The binder covers a long, mostly helical surface of 23674_t:CDS:1, a protein from Fungi incertae sedis, where aromatic and aliphatic side chains lie among polar and charged ones. The starting design is a 64-residue minibinder with an extended N-terminal loop and two helices. All structures, and all gains, losses and ties in binding, are computed estimates rather than measurements.

Target sequence, possibly a single domain: MFSTRRQLEKRTGKSGTPRKVKSYDFNRLEYLQQLVTEYQDTRDQEAKYQILANLVNFAYDPINYNWLWQLNVVDLFLDTLTESDEKLKEFGLGGLCNLCLEKRNKEHIINYDGVPLIIQCLHDKNEEIMLSAITTLMFLLTDNEENEDILSESVKKRLEHLAQLENKRLKNLATIFLQDYFSKT

Starting binder sequence: MKIGYLNFDFEGFFVPRAQFLLLLDIYEKHPDSEKFPNLEEEIEEYKKREKEHKKAMEEMEKQI

A model of the two together, with the target as the first chain:
Amino acid sequence: MFSTRRQLEKRTGKSGTPRKVKSYDFNRLEYLQQLVTEYQDTRDQEAKYQILANLVNFAYDPINYNWLWQLNVVDLFLDTLTESDEKLKEFGLGGLCNLCLEKRNKEHIINYDGVPLIIQCLHDKNEEIMLSAITTLMFLLTDNEENEDILSESVKKRLEHLAQLENKRLKNLATIFLQDYFSKT
Amino acid sequence: MKIGYLNFDFEGFFVPRAQFLLLLDIYEKHPDSEKFPNLEEEIEEYKKREKEHKKAMEEMEKQI
């Protein structure tokens, strides 16, 4: 099912010649749709983990961004941020971190109240969640350098705390965030 | 049809591309700074994990 067929035609028809969707493109969209549907339908928690991890792995490569956009996977990832399950949250935030490199995904995350959810992830105890949160927030700022929620005193104080921790990965990302956006304040 | 199943829980995946880009940016701007310890080691670990990720994705692609 291609609810956004006009978007596919725009992408594949840049040369002005109508093109049918290539068979591997159709297979990829169909496969990803099946993953999304099964993630939403399954009651097997281990299957949820495996499906979500696969969606995150597809989100690693920008070649998949258009298909993932058509399937609203950015929303699926955002929904994990309110989950109590740490593994779902880690995978979903990792997926957002991958997707936020594309401008339309950045805009979607900002416009659909993703920023407060990601800021809350700075307070997680799971270091991978915190690393992905710092990273995602920094890339959201590259197109919105005056976001008052991200550039708040509370975020600054949390980053200052993270910069003091023993984990060198957290220290490095928190330190550069503070330096680039909170210098002298 | 098999739904979803490669067991894709490989531990090296969870350094996202965006984080790698930040590490490279820090290293380029602050190559010898004591503020940013172990950057070279982190970058090399990411490269190793990226190679593992590519291999795993290629295997999964064969099943689609």
């Amino acid at each position: 099912m291609f609810s956004t067929r006009r978007q596919l035609e725009k992408r594949t028809g840049k040369s002005g010649t109508p093109r049918k969707v290539k068979s591997y493109d159709f297979n990829r969209l169909e496969y990803l749709q099946q993953l999304v549907t099964e993630y939403q339908d399954t009651r097997d928690q281990e299957a949820k983990y495996q499906i979500l991890a696969n969606l995150v792995n597809f989100a690693y490569d920008p070649i998949n961004y258009n298909w993932l956009w058509q399937l609203n996977v950015v929303d699926l990832f955002l929904d994990t941020l309110t989950e109590s399950d740490e593994k779902l949250k880690e995978f979903g935030l990792g997926g957002l971190c991958n997707l936020c490199l594309e401008k339309r995904n950045k805009e979607h995350i900002i416009n659909y109240d993703g920023v407060p959810l990601i800021i809350q992830c700075l307070h997680d105890k799971n270091e991978e969640i915190m690393l992905s949160a710092i990273t995602t927030l920094m890339f959201l700022l590259t197109d919105n350098e005056e976001n008052e929620d991200i550039l708040s005193e509370s975020v600054k104080k949390r980053l200052e705390h993270l910069a003091q921790l023993e984990n060198k990965r957290l220290k490095n990302l928190a330190t550069i965030f503070l330096q680039d956006y909170f210098s002298k304040t | 049809m098999k739904i979803g199943y490669l067991n894709f829980d490989f531990e090296g995946f969870f350094v996202p591309r965006a984080q790698f880009l930040l590490l490279l940016d820090i290293y380029e701007k602050h190559p010898d700074s004591e503020k940013f310890p172990n950057l070279e080691e982190e970058i090399e670990e990411y490269k190793k994990r990226e190679k593992e990720h590519k291999k795993a994705m290629e295997e999964m692609e064969k099943q689609i």

The binder's first helix lies against target L101, F139 and I176, its connecting loop against target K168, N172 and Q179, and its second helix against target N57, F58 and Y60. Each candidate is made from, and compared with, the current lead, which is initially the starting design.

Candidate 1, L21M in the first helix, is predicted to leave affinity about as it is, and is not kept. Methionine retains leucine's contact with target L101 and also reaches target T4 and L8, while binder H53 loses its hydrogen bond to the backbone of target N57. Either hydrophobic side chain appears adequate here.

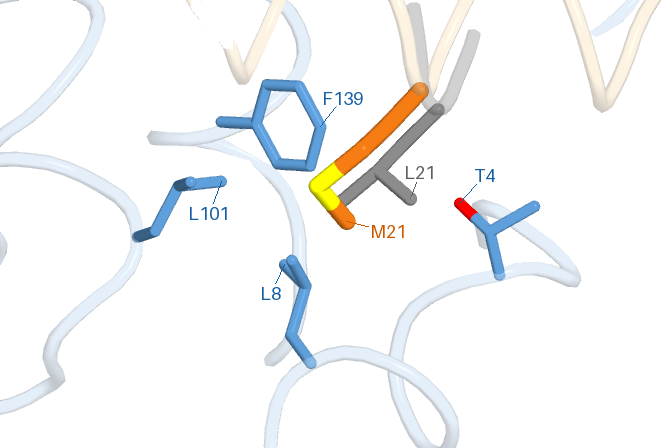
L21M beside target T4, L8, L101 and F139, with the old side chain gray, the new one orange and target residues blue. Throughout, dashed lines are the polar contacts of just the one model drawn; some don't hold up in repeat predictions, and the text doesn't count them.

For candidate 2, P37T+I64V, we expect weaker binding than the current lead's. In the connecting loop, threonine preserves the backbone hydrogen bond to target N172 but gives up proline's packing against target K168. At the C-terminus, the shorter valine loses isoleucine's contacts with target N27 and Y31. Binder Y46 also stops hydrogen bonding to target Y60. Either replacement could be responsible.

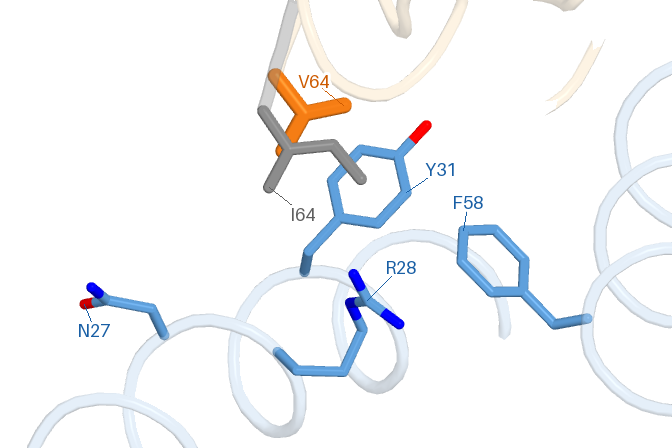
I64V with target N27, R28, Y31 and F58.

Of the current lead and candidate 3, F13M, neither is clearly the better predicted binder, so the lead stands. Phenylalanine in the N-terminal loop rests on target V56, whereas methionine only grazes target N57. Neighbouring binder F14 takes over the V56 contact, which may compensate for the missing ring.

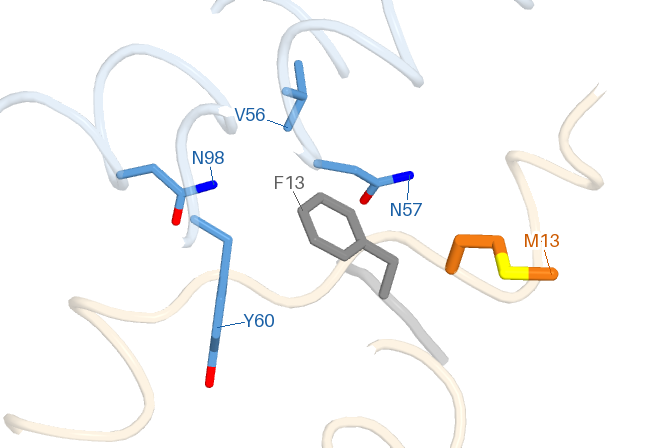
F13M with target V56, N57, Y60 and N98.

Candidate 4, E42M in the second helix, forms a modelled complex that is less tight than the current lead's. Glutamate lies against target R169; methionine touches both target K168 and R169 but offers these basic residues no opposite charge. Binder Y46 leaves target Y60 and hydrogen bonds to R169 instead, a rearrangement that may account for the decline.

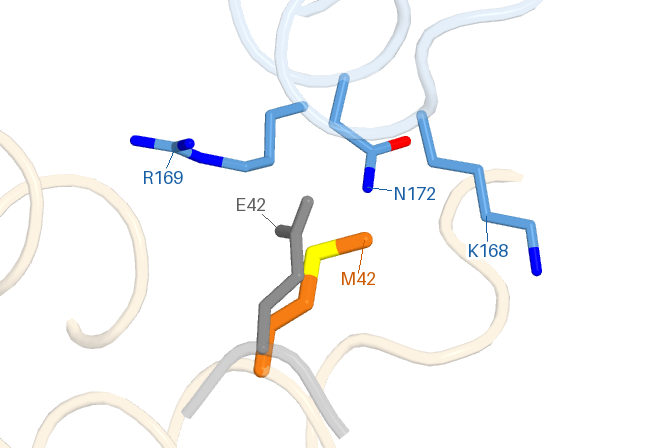
E42M with target K168, R169 and N172.

Think of candidate 5, E42W, as roughly neutral for predicted binding; it is not carried forward. Tryptophan keeps the contact with target R169 and extends to target L131 and L173, while binder Q19 trades its hydrogen bond to R169 for bonds to target T135 and the L131 backbone. A negative charge thus seems dispensable at this position, perhaps when broader packing makes up for it.

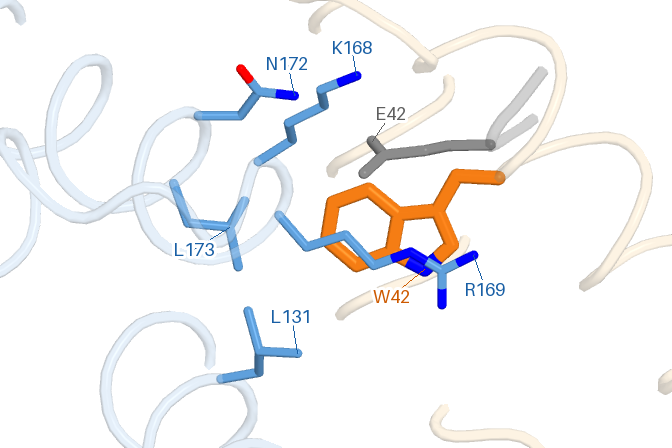
E42W with target L131, K168, R169, N172 and L173.

Candidate 6, V15Y+A18F, weakens the computed affinity. Tyrosine, just before the first helix, makes only glancing contact, as valine does. Within the helix, phenylalanine retains alanine's contacts with target C97, L101 and F139 and adds target C100. However, binder R17 and L21 both lose L101, and binder Y46 loses its hydrogen bond to target Y60. The ring may crowd its neighbours, although neither replacement is tested alone.

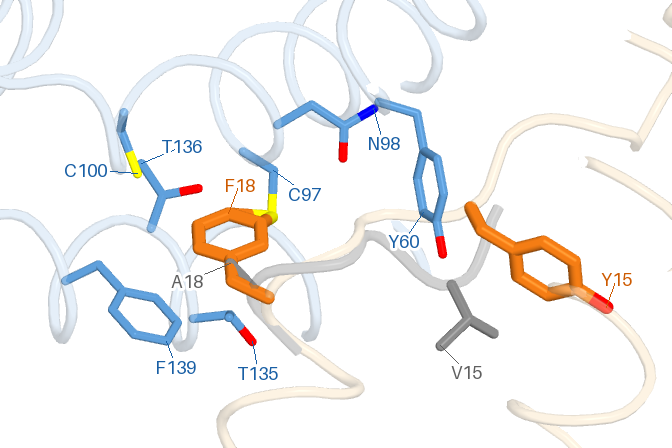
V15Y+A18F with target Y60, C97, N98, C100, T135 and F139.

For candidate 7, A18S+L22H, binding is expected to be weaker than the current lead's. The binder shifts on the target. Of alanine's partners, serine keeps only target L101, and histidine keeps only F139 from leucine's patch of target T135, M138, F139 and L173. Together, these more polar side chains probably suit the largely hydrophobic surface under the first helix poorly.

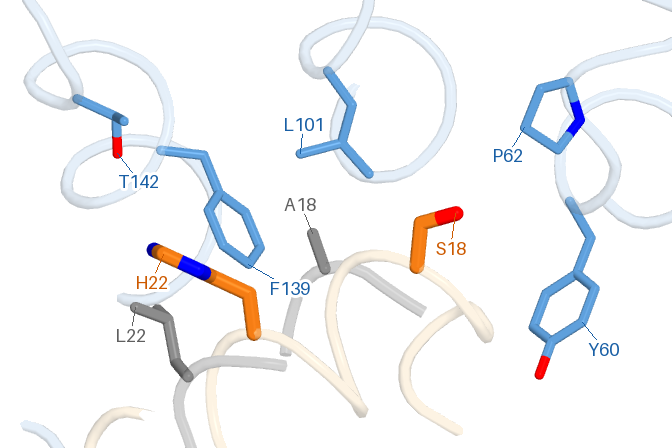
A18S+L22H with target Y60, P62, L101, F139 and T142, the old binder overlaid on the new pose.

Between the current lead and candidate 8, L22Y+E42Y, the better predicted binder is the lead, by a wide margin. The candidate cannot be placed reliably on the target, so no new contacts explain the result. Tyrosine may be too bulky or polar for leucine's place beside target M138 and F139, but the replacement facing target R169 could also contribute.

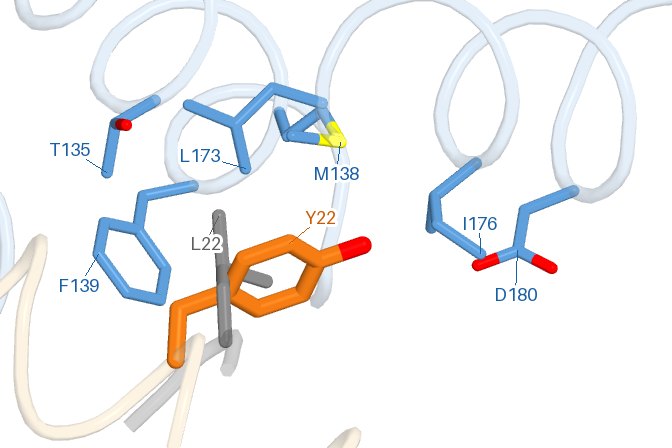
L22Y with target T135, M138, F139, L173, I176 and D180.

Candidate 9, F36H in the connecting loop, is modelled to bind less tightly than the current lead. Phenylalanine lies across target N172, T175 and I176. Histidine gains a hydrogen bond to N172 but loses T175, and binder Y46 again loses its bond to target Y60. The new polar contact apparently does not make up for the larger, nonpolar ring.

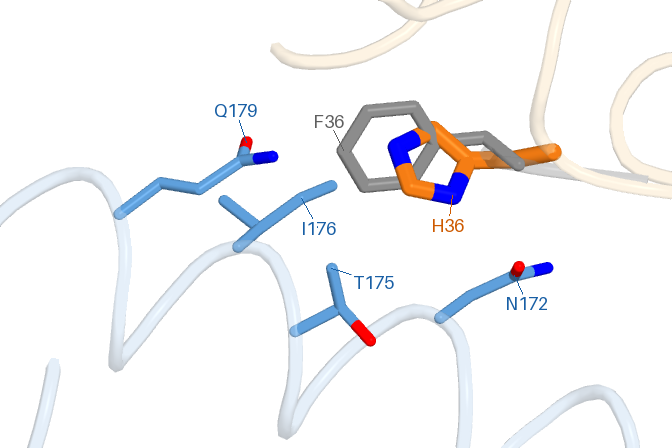
F36H with target N172, T175, I176 and Q179.

Candidate 10, A18P, amounts to an upgrade in predicted binding and becomes the current lead. Proline keeps alanine's contacts with target C97, L101 and F139 and adds target N98, although binder H53 loses its hydrogen bond to the backbone of target N57. Proline is often well tolerated in the first turn of a helix, and here its compact ring may fill the site while steadying the backbone.

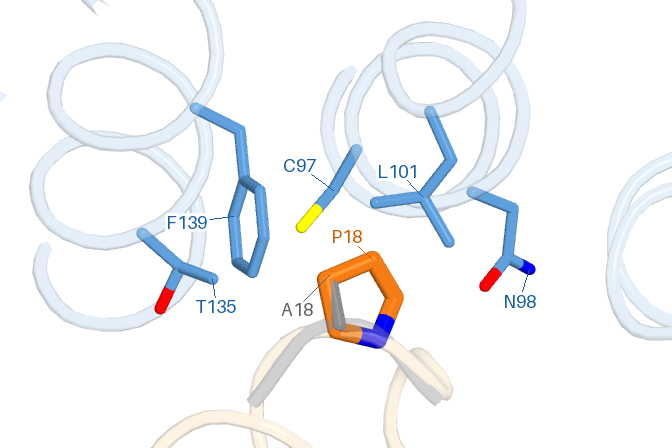
A18P with target C97, N98, L101, T135 and F139.

Candidate 11, L6D+F36D, greatly weakens predicted affinity. In the N-terminal loop, aspartate loses leucine's contact with target Y31 and merely brushes target Q50. The other aspartate finds no lasting contact in place of phenylalanine's, and adjacent binder K35 and P37 lose their hydrogen bonds to target Q179 and N172, respectively. Short, charged side chains are likely poor substitutes for nonpolar packing, though the two effects cannot be separated.

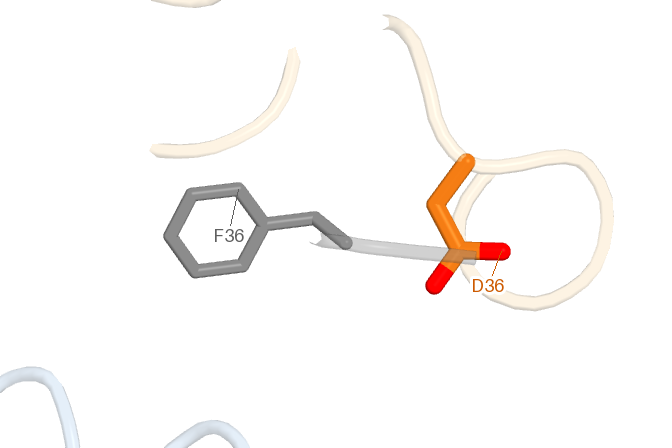
F36D, with the old binder overlaid on the new pose and no target residue near enough to draw.

For candidate 12, H30Y+H53N, we expect stronger binding than the current lead's, and both replacements are carried forward. In the connecting loop, tyrosine hydrogen bonds to target Q179 just as histidine does. In the second helix, asparagine gives up histidine's packing against target N57 and Y60, scarcely reaching N57. These local contacts do not explain the gain. It may arise in the N-terminal loop, where, despite some lost packing, the backbone of binder G4 now hydrogen bonds to target Y31 and binder Y5 settles against target Q50 and I51. Neither replacement can be credited alone.

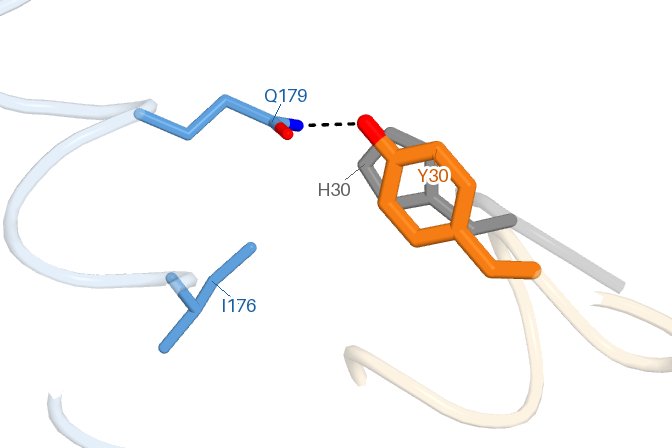
H30Y with target I176 and Q179.

Of the current lead and candidate 13, F13Y, the lead is by far the better predicted binder. In this lead, binder F13 has no stable target contact, whereas tyrosine hydrogen bonds to target E46 and lies against target Y49, Q50 and F91. The binder shifts, however, and its I3, G4 and Y5 lose their respective contacts with target L35, Y31 and I51. Accommodating the hydroxyl may draw the loop out of a better arrangement.

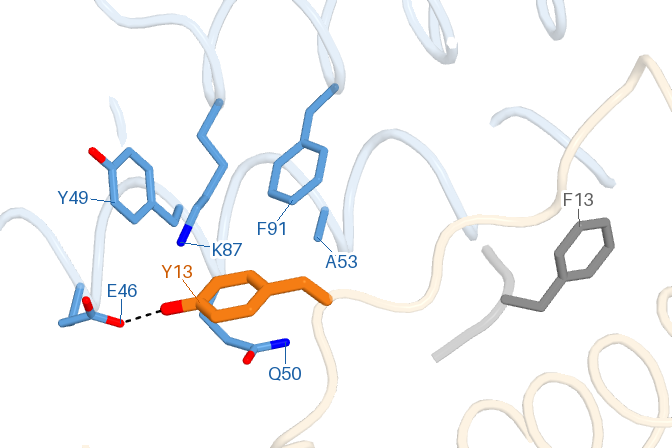
F13Y with target E46, Y49, Q50, A53, K87 and F91, the old binder overlaid on the new pose.

The computed complex with candidate 14, R17H+Q19F, is far less tight than the current lead's. At the start of the first helix, arginine lies against target Y60 and hydrogen bonds to its backbone, while its own backbone bonds to target N98. Histidine exchanges these for contact with target C97 and a hydrogen bond to target S132. Phenylalanine keeps glutamine's contact with target L173 and adds target L131 and R169. Loss of the arginine network is a plausible cause, but the added ring may share responsibility.

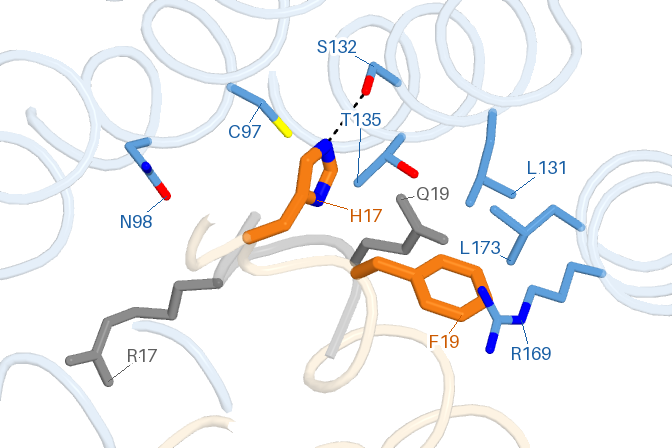
R17H+Q19F with target C97, N98, L131, S132, R169 and L173.

Candidate 15, D25Y in the first helix, can be regarded as neutral for predicted binding and is not kept. Aspartate has no lasting target contact in this lead, while tyrosine reaches target I176 and hydrogen bonds to target D180, which also forms a salt bridge with binder K29. Losses in the N-terminal loop, between binder F8 and target Q50 and N57, and between binder F10 and target Y49, may offset these gains.

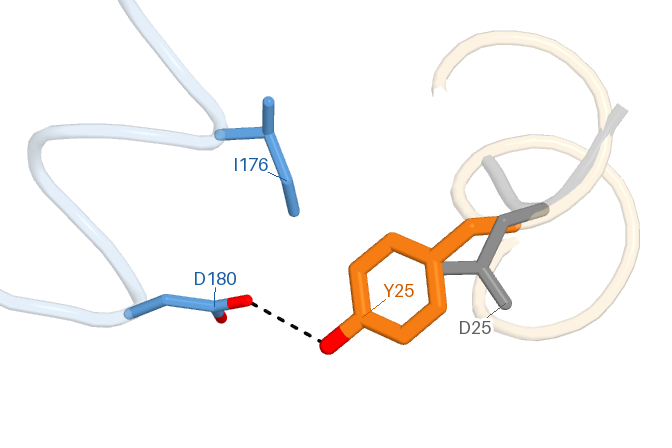
D25Y with target I176 and D180.

The best design overall is candidate 12, which carries A18P+H30Y+H53N. It is predicted to bind far better than the starting design, and its interface is modelled with confidence.

Final binder sequence: MKIGYLNFDFEGFFVPRPQFLLLLDIYEKYPDSEKFPNLEEEIEEYKKREKENKKAMEEMEKQI

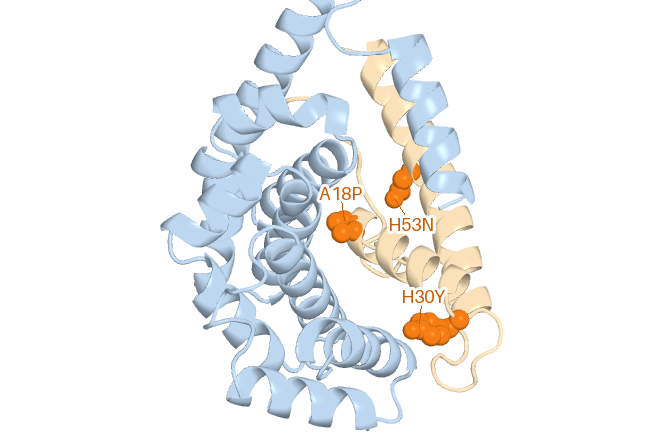
The final complex, with the target pale blue, the binder pale orange and the side chains of A18P+H30Y+H53N as orange spheres.

The predictions favor a binder that holds several patches of this target at once. In the first helix, they favor a compact proline at position 18 against target C97, N98, L101 and F139, and, on the evidence of paired replacements, arginine at 17 beside target Y60 and leucine at 22 against target M138, L173 and I176. The connecting loop does best with a nonpolar ring at 36 over target N172, T175 and I176, and tyrosine at 30 is favored together with asparagine at 53 in the second helix. The final model also has backbone hydrogen bonds from binder G4, L6 and F8 to target Y31, N54 and Q50, hydrogen bonds from binder Y46 and E50 to target Y60, salt bridges from binder E42 and E61 to target R169 and R28, and hydrophobic binder M57, M60 and I64 around target F58 and Y31.

The predictions disfavor histidine at binder position 36, methionine at 42 and tyrosine at 13, as well as the tested pairs that put polar or bulky side chains at 18 or 22, or aspartate at 6 and 36. Above all, they favor keeping the whole interface seated, since extra contacts at one position often come with losses elsewhere.